Nanobody mutations against an HTH arsR-type domain-containing protein

The target was an HTH arsR-type domain-containing protein from a Candidatus Lokiarchaeota archaeon: MNHKEEEYNVEDLLGSRARVKILKVLAYEGELNISSIIKKANLNHKNALKHLQFLKKVNLVQQKNFGRIKIFRYKKENVKAKSFKHFLEIWENL

The starting nanobody, numbered sequentially rather than by an antibody scheme, was: QVQLVESGGGLVQPGGSLRLSCVASGFISDTGATNWFRQAPGKEREFVAGVLESDGTAYYADSVKGRFTVSRDDAKNTVYLQMNSLKPEDTGVYYCKRRPYVDSPPLWGQGTQVTVSS

Co-folded model of the target and the binder:
Amino acid sequence: MNHKEEEYNVEDLLGSRARVKILKVLAYEGELNISSIIKKANLNHKNALKHLQFLKKVNLVQQKNFGRIKIFRYKKENVKAKSFKHFLEIWENL
Amino acid sequence: QVQLVESGGGLVQPGGSLRLSCVASGFISDTGATNWFRQAPGKEREFVAGVLESDGTAYYADSVKGRFTVSRDDAKNTVYLQMNSLKPEDTGVYYCKRRPYVDSPPLWGQGTQVTVSS
């Protein structure tokens, strides 16, 4: 019995255009602060934060805090995150 | 200014081998993929093989799997396509393709001719 991350289907993960944009930005950049994510994904702050909280909950993104600065890191060590990045790298470069 | 230059093509008999090189000049990020394509006369350009720059994972079209190997030498900014057990249907101009950084336009090399004939 695993308690380390919530179960989810791929359609739950990829069912939001906004969430896919955040995933793509972080997969390619590695880590970014919230302001950079908002700018690169063309989202508002509240919407971006909502999706980042989901991505943290499902163990695809790590939040790091340095005082008031929040950094979000793509968890490339997670097999699902690694698989998604491979998908992006192949799909978008063919 | 970044350029891709292919080399190593030539005329070879069926069953022979060639090694193609794709050399990048200028700045290139370590993300994305380098892909090989080929085009026979009168046909559309088709995917052959590729390699992810992040971890070196390689992938192949079914028609070349087991015969071709893609590899990279990061120190030389070079990607190789080793072609073994060549067949006449492998004949064509071989191109490498890469985006130098995220969201950049793709770059293509000039191509190198591979001819396999008995």
């Amino acid at each position: 019995m695993n308690h380390k991350e919530e179960e989810y289907n791929v359609e739950d993960l990829l069912g939001s255009r906004a969430r896919v944009k955040i995933l793509k930005v972080l997969a390619y950049e590695g880590e970014l602060n919230i302001s950079s994510i908002i700018k690169k994904a063309n989202l508002n702050h509240k919407n971006a934060l909502k999706h980042l909280q989901f991505l943290k909950k499902v163990n695809l993104v790590q939040q790091k805090n340095f005082g008031r600065i929040k950094i979000f890191r793509y968890k490339k060590e997670n097999v699902k995150a690694k698989s998604f990045k491979h998908f992006l790298e192949i799909w978008e470069n063919l | 200014q970044v350029q891709l230059v292919e080399s190593g093509g030539g005329l070879v008999q069926p069953g022979g081998s060639l090694r193609l090189s794709c050399v990048a000049s200028g700045f290139i990020s370590d993300t994305g993929a380098t892909n090989w394509f080929r085009q026979a006369p009168g046909k559309e350009r088709e995917f052959v093989a590729g390699v992810l720059e992040s971890d070196g994972t390689a992938y192949y079209a079914d028609s070349v799997k087991g015969r071709f190997t893609v590899s990279r030498d990061d120190a030389k900014n070079t990607v190789y396509l080793q072609m073994n057990s060549l067949k006449p249907e492998d004949t064509g101009v071989y191109y490498c393709k890469r985006r130098p950084y995220v969201d950049s336009p793709p770059l293509w090399g000039q191509g190198t001719q591979v001819t396999v004939s008995s």

Every structure and outcome here was a computational prediction, and none came from an assay.

The first variant gave the binder asparagine in place of Asp55 and tryptophan in place of Arg99. Per the model, this probably lowered affinity sharply. Asp55 in CDR2 had hydrogen-bonded to the target's His86, and Arg99 in CDR3 to the backbone of its Glu92. The variant could not be placed reliably, so its contacts were unknown. The starting sequence remained the working design.

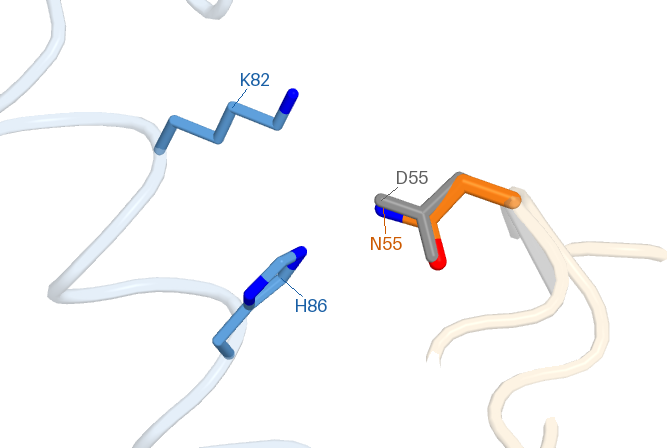
Asparagine in place of Asp55, overlaid on the earlier pose near Lys82 and His86, with the old side chain gray, the new one orange and target residues blue. Throughout, dashed lines are the polar contacts of just the one model drawn; the text goes by what most predictions agree on, which may be fewer bonds.

With leucine in place of Tyr59 in CDR2, the binder was predicted to bind less strongly. Tyr59 had rested against the target's Ile90, and the mutant had no dependable pose. Leucine is hydrophobic too, so the ring's reach or flat shape may have mattered.

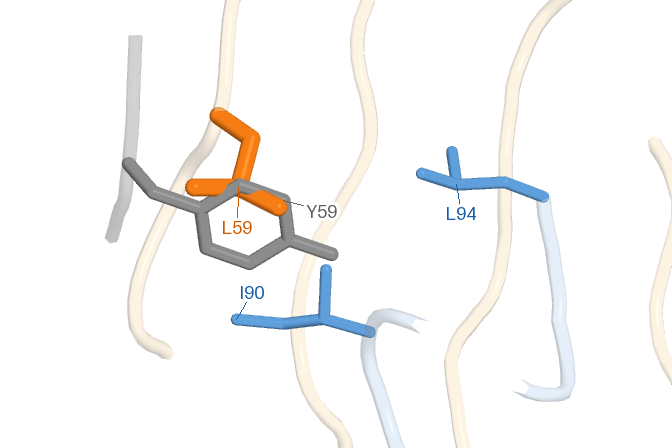
Leucine in place of Tyr59, with the target's Ile90 and Leu94.

Tyrosine in place of Asn35 in CDR1 was a large predicted regression from the working design. Asn35 had hydrogen-bonded to the backbone of the target's Asn93. No clear binding mode emerged, but a bulky ring plausibly could not reproduce a bond made by a short amide.

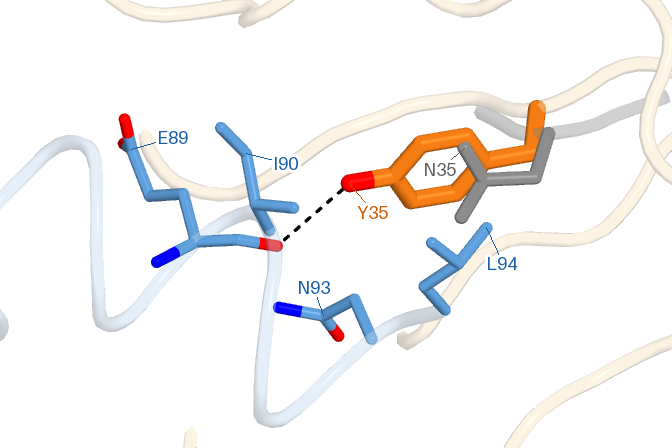
Tyrosine in place of Asn35, with the target's Glu89, Ile90, Asn93 and Leu94.

Histidine in place of Ser54 and phenylalanine in place of Tyr59 probably cut affinity a great deal, according to the model. Ser54 in CDR2 had hydrogen-bonded to the target's Glu89. Phenylalanine retained the ring that had met the target's Ile90, but with paired mutations and an uncertain pose, the missing hydroxyl could not be singled out.

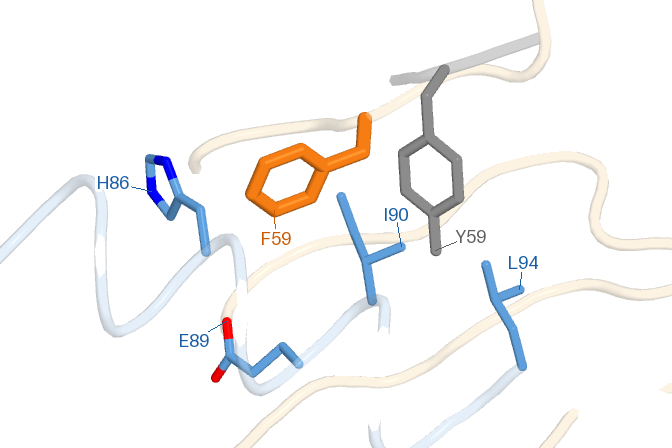
Phenylalanine in place of Tyr59, with the target's His86, Glu89, Ile90 and Leu94.

Bearing tryptophan in place of Leu52 and arginine in place of Tyr59, the binder was expected to bind far less strongly. Leu52 in CDR2 had lain against the target's His86 and Glu89. The placement was unresolved, though extra bulk there, or a charge beside the target's nonpolar Ile90, could have been responsible.

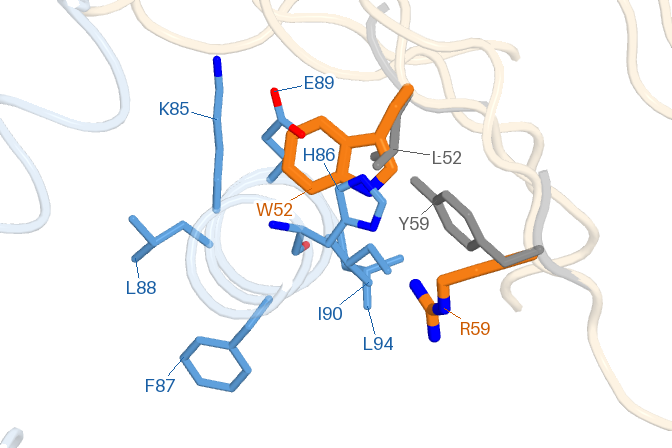
Tryptophan in place of Leu52 and arginine in place of Tyr59, overlaid on the earlier pose near the target's His86, Glu89 and Ile90.

Next came tryptophan in place of Asp55, glycine in place of Tyr59 and tyrosine in place of Arg99, a major computed step backward. The original side chains had engaged the target's His86, Ile90 and Glu92, respectively. Glycine left no side chain to cover Ile90, but without a credible complex the blame could not be divided.

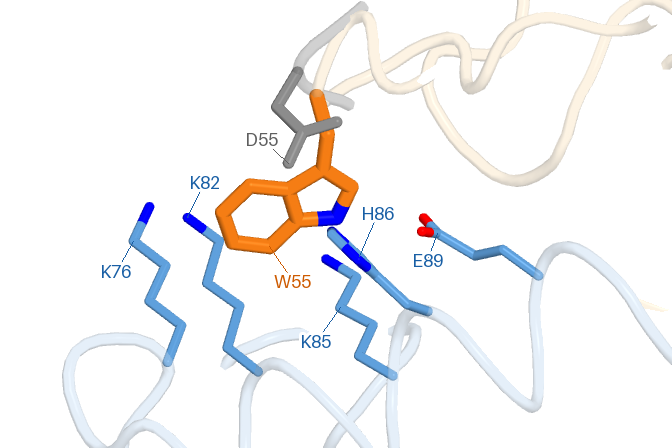
Tryptophan in place of Asp55, overlaid on the earlier pose near the target's Lys82, Lys85 and His86.

Per the model, tyrosine in place of Thr31, serine in place of Gly32 and asparagine in place of Ser54 probably reduced affinity steeply. In CDR1, Thr31 had only grazed the target's Tyr28, and Gly32 its Glu89 and Asn93, while Ser54 had bonded to Glu89. All the replacements were larger, but no trustworthy pose showed whether any caused crowding.

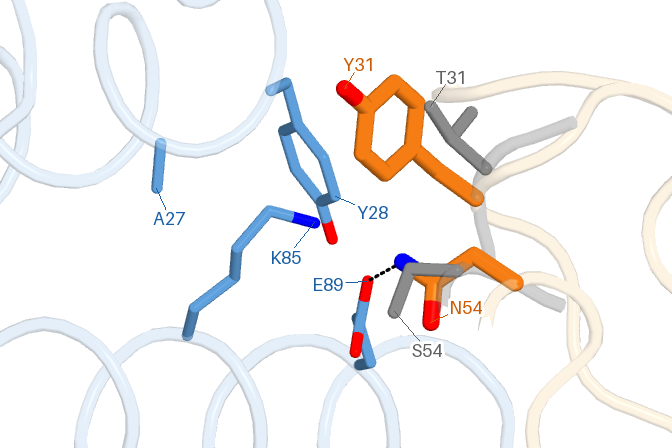
Tyrosine in place of Thr31 and asparagine in place of Ser54, with the target's Tyr28, Lys85 and Glu89.

With glutamate in place of Leu52 and threonine in place of Tyr59, predicted binding was much weaker. The model found no settled arrangement. Glutamate may have brought a like charge near the target's Glu89, which Leu52 had touched, and threonine may have been too short to reach its Ile90.

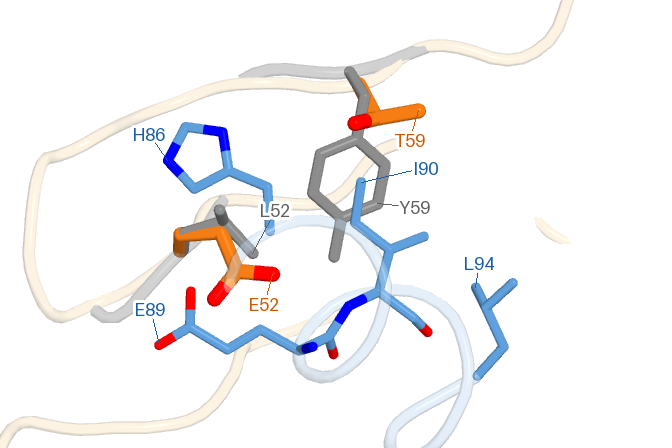
Glutamate in place of Leu52 and threonine in place of Tyr59, overlaid on the earlier pose near the target's His86, Glu89 and Ile90.

Glutamate in place of Asp55, histidine in place of Tyr59 and arginine in place of Lys97 fell far behind the working design in the predictions. Lys97 in CDR3 had hydrogen-bonded to the backbone of Leu94, the target's last residue. The new contacts were uncertain, but preserving the charges at binder positions 55 and 97 and a ring at 59 was evidently not enough.

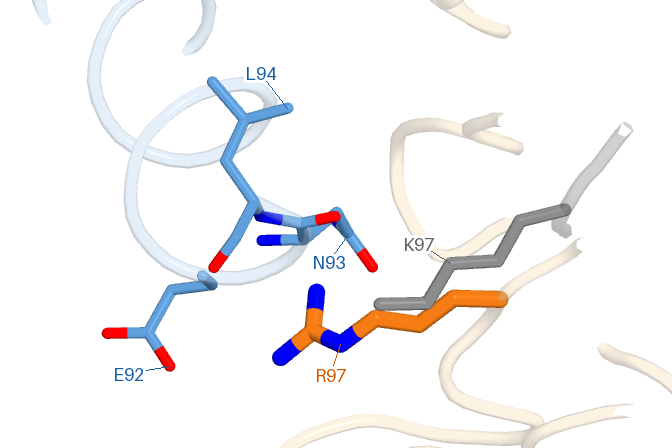
Arginine in place of Lys97, with the target's Glu92, Asn93 and Leu94.

Serine in place of Gly32 and leucine in place of Ala33 probably weakened binding severely, by the model's estimate. Ala33 in CDR1 had sat against the target's Asn93, with Gly32 just brushing it. No reliable pose resulted, possibly because this stretch had little room for larger side chains.

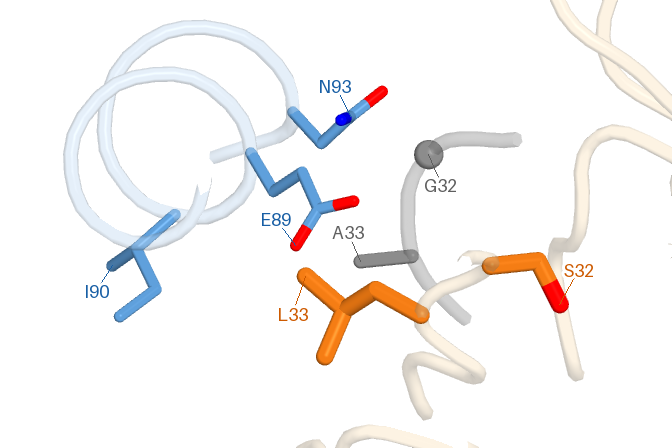
Serine in place of Gly32 and leucine in place of Ala33, with the target's Glu89, Ile90 and Asn93.

Bearing methionine in place of Val102 in CDR3, the binder was predicted to bind more strongly. Valine had touched only the target's Tyr28, whereas methionine also reached Lys24 and Val25 on the same helix. Its longer, flexible side chain probably covered that largely nonpolar surface better. Elsewhere, the binder's Thr31 settled against the target's Glu89, and the backbone of Gly32 gained a hydrogen bond to that glutamate. This became the working design.

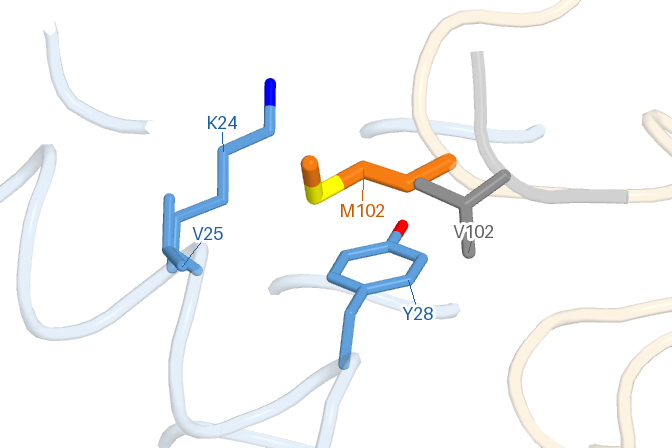
Methionine in place of Val102, with the target's Lys24, Val25 and Tyr28.

Lysine in place of Leu52 with leucine in place of Tyr59 was a large modelled regression from that design. Leu52 had by then been contacting the target's Ile90 as well as His86 and Glu89. Lysine could in principle pair with Glu89, but no convincing pose appeared. Since leucine at binder position 59 had already hurt alone, the lysine's share was unclear.

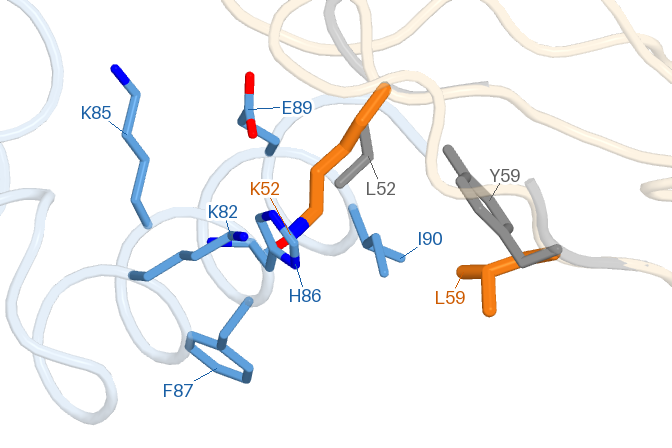
Lysine in place of Leu52 and leucine in place of Tyr59, overlaid on the earlier pose near the target's His86, Glu89 and Ile90.

Per the model, alanine in place of Ser54 and tyrosine in place of Arg99 probably lowered affinity greatly. Alanine lacked the hydroxyl that had bonded to the target's Glu89, and tyrosine displaced an arginine that had bonded to its Glu92 backbone and leaned on Asn93. With the pose undetermined, either loss could have mattered.

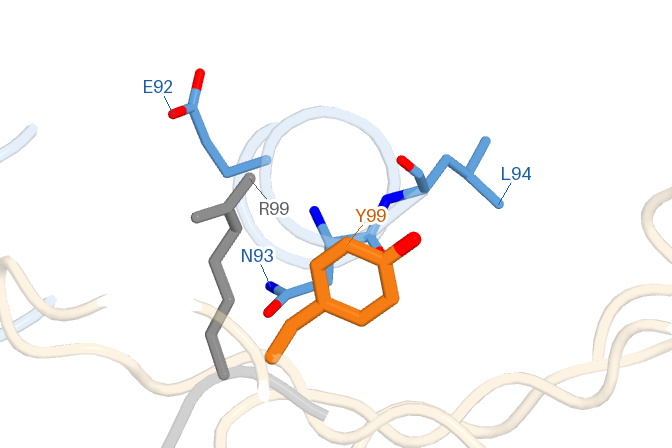
Tyrosine in place of Arg99, overlaid on the earlier pose near the target's Glu92, Asn93 and Leu94.

Carrying serine in place of Asp30, serine in place of Thr31 and phenylalanine in place of Ser54, the binder was expected to bind more strongly. Asp30 had been in slight contact with the target's Glu89, and Ser30 made no lasting contact, perhaps relieving a repulsion. Thr31 had rested on the target's Tyr28, Lys85 and Glu89; Ser31 stayed against Tyr28 and hydrogen-bonded to its backbone and to Lys85.

The binder's Phe54 gave up the serine's bond to Glu89 and lay against the target's Lys85 and His86, whose aliphatic chain and ring can both suit an aromatic partner. The binder's Asp55 also gained a salt bridge with the target's Lys82. No mutation could be credited alone, and all three entered the working design.

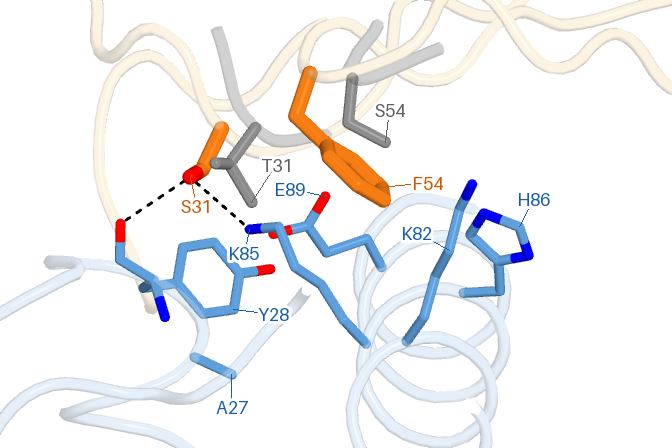
Serine in place of Thr31 and phenylalanine in place of Ser54, with the target's Tyr28, Lys85, His86 and Glu89.

Alanine in place of Ser29, leucine in place of Phe54 and asparagine in place of Asp103 made for a large predicted setback. Ser29 in CDR1 had held no steady contact. Asp103 in CDR3 had formed a salt bridge with the target's Lys24, while also lying near its like-charged Glu92. Losing that bridge or the ring at binder position 54 may have outweighed any relief from repulsion, though no firm pose confirmed it.

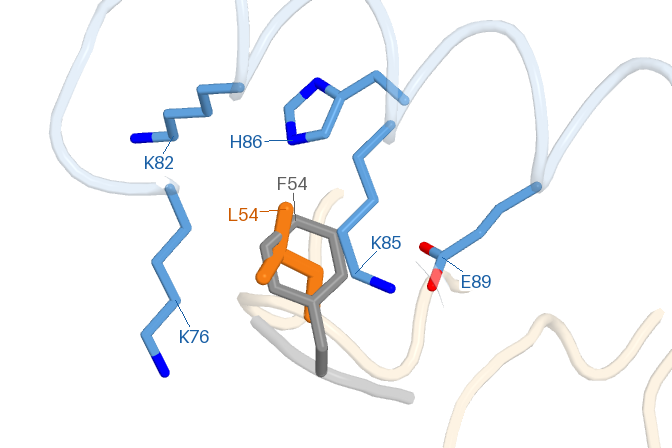
Leucine in place of Phe54, with the target's Lys82, Lys85, His86 and Glu89.

By the model's account, glutamate in place of Tyr59 probably cost a great deal of affinity. The variant had no dependable placement. It had exchanged a ring for a charge beside the target's Ile90, and the earlier leucine result also suggested that this spot favored a broad aromatic face.

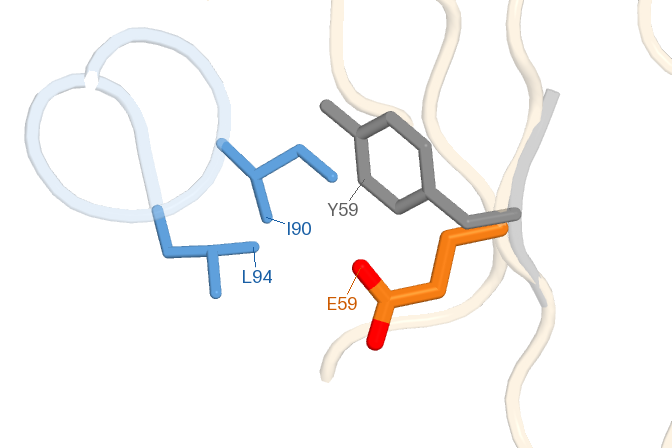
Glutamate in place of Tyr59, overlaid on the earlier pose near the target's Ile90 and Leu94.

With tyrosine in place of Ala33, the binder was predicted to bind far less strongly, and its position on the target was uncertain. The alanine's methyl group had fitted against the target's Asn93. This lone mutation supported the idea that space there was tight, as the variant containing leucine had suggested.

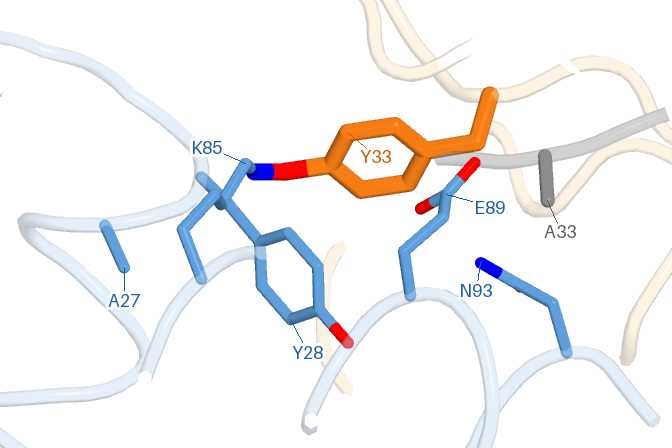
Tyrosine in place of Ala33, with the target's Tyr28, Glu89 and Asn93.

Tryptophan in place of Phe54 with phenylalanine in place of Thr57 was a predicted improvement on the working design. Trp54 kept the contacts with the target's Lys85 and His86, extended to Lys76 and Lys82, and hydrogen-bonded to Glu89, as an indole NH can and a phenyl ring cannot. Thr57 in CDR2 had by then only skimmed the target's His86, while Phe57 pressed against both His86 and Ile90. The binder's Asp55 lost its salt bridge with the target's Lys82. Broader packing presumably outweighed that loss, though neither mutation was tested alone, and both were kept.

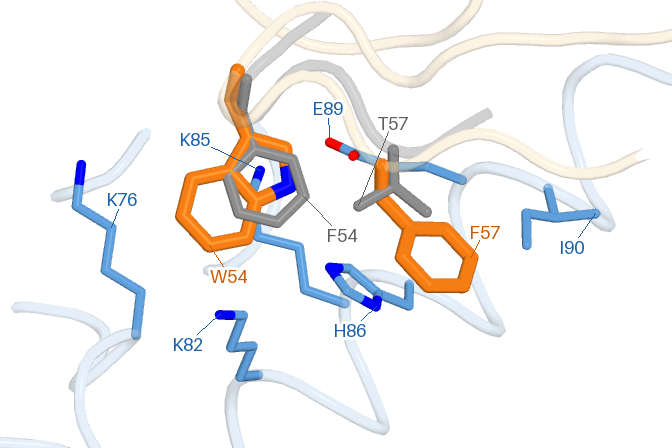
Tryptophan in place of Phe54 and phenylalanine in place of Thr57, with the target's Lys76, Lys82, Lys85, His86, Glu89 and Ile90.

That variant was the best overall, with a confidently modelled interface and far better predicted binding than the start. It carried Ser30, Ser31, Trp54, Phe57 and Met102: QVQLVESGGGLVQPGGSLRLSCVASGFISSSGATNWFRQAPGKEREFVAGVLEWDGFAYYADSVKGRFTVSRDDAKNTVYLQMNSLKPEDTGVYYCKRRPYMDSPPLWGQGTQVTVSS

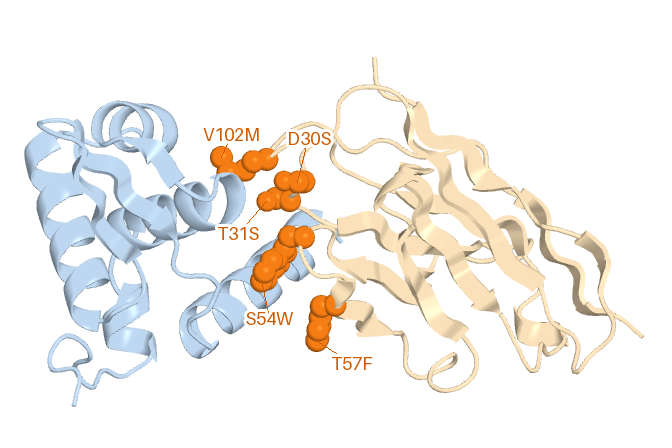
The whole final complex, with the target pale blue, the binder pale orange and side chains that differ from the start as orange spheres.

The predictions favored a binder that covered the target's C-terminal helix with aromatic and nonpolar CDR2 side chains: Trp54 among the lysines and beside Glu89, with Leu52, Phe57 and Tyr59 over His86 and Ile90. They also favored a long nonpolar residue at binder position 102, against the target's Lys24, Val25 and Tyr28, and small CDR1 residues at 31 to 33.

The best model retained hydrogen bonds from the binder's Asn35, Lys97 and Arg99 to the target's terminal backbone, and framework Phe47 against its Leu94. The binder's Asp55 still met the target's His86, and Asp103 its Lys24. Of these, only Asn35 was mutated alone, so the others' importance was less certain. The clearest things to avoid, as computed, were a bulky ring at binder position 33 or 35 and an aliphatic or acidic replacement for Tyr59.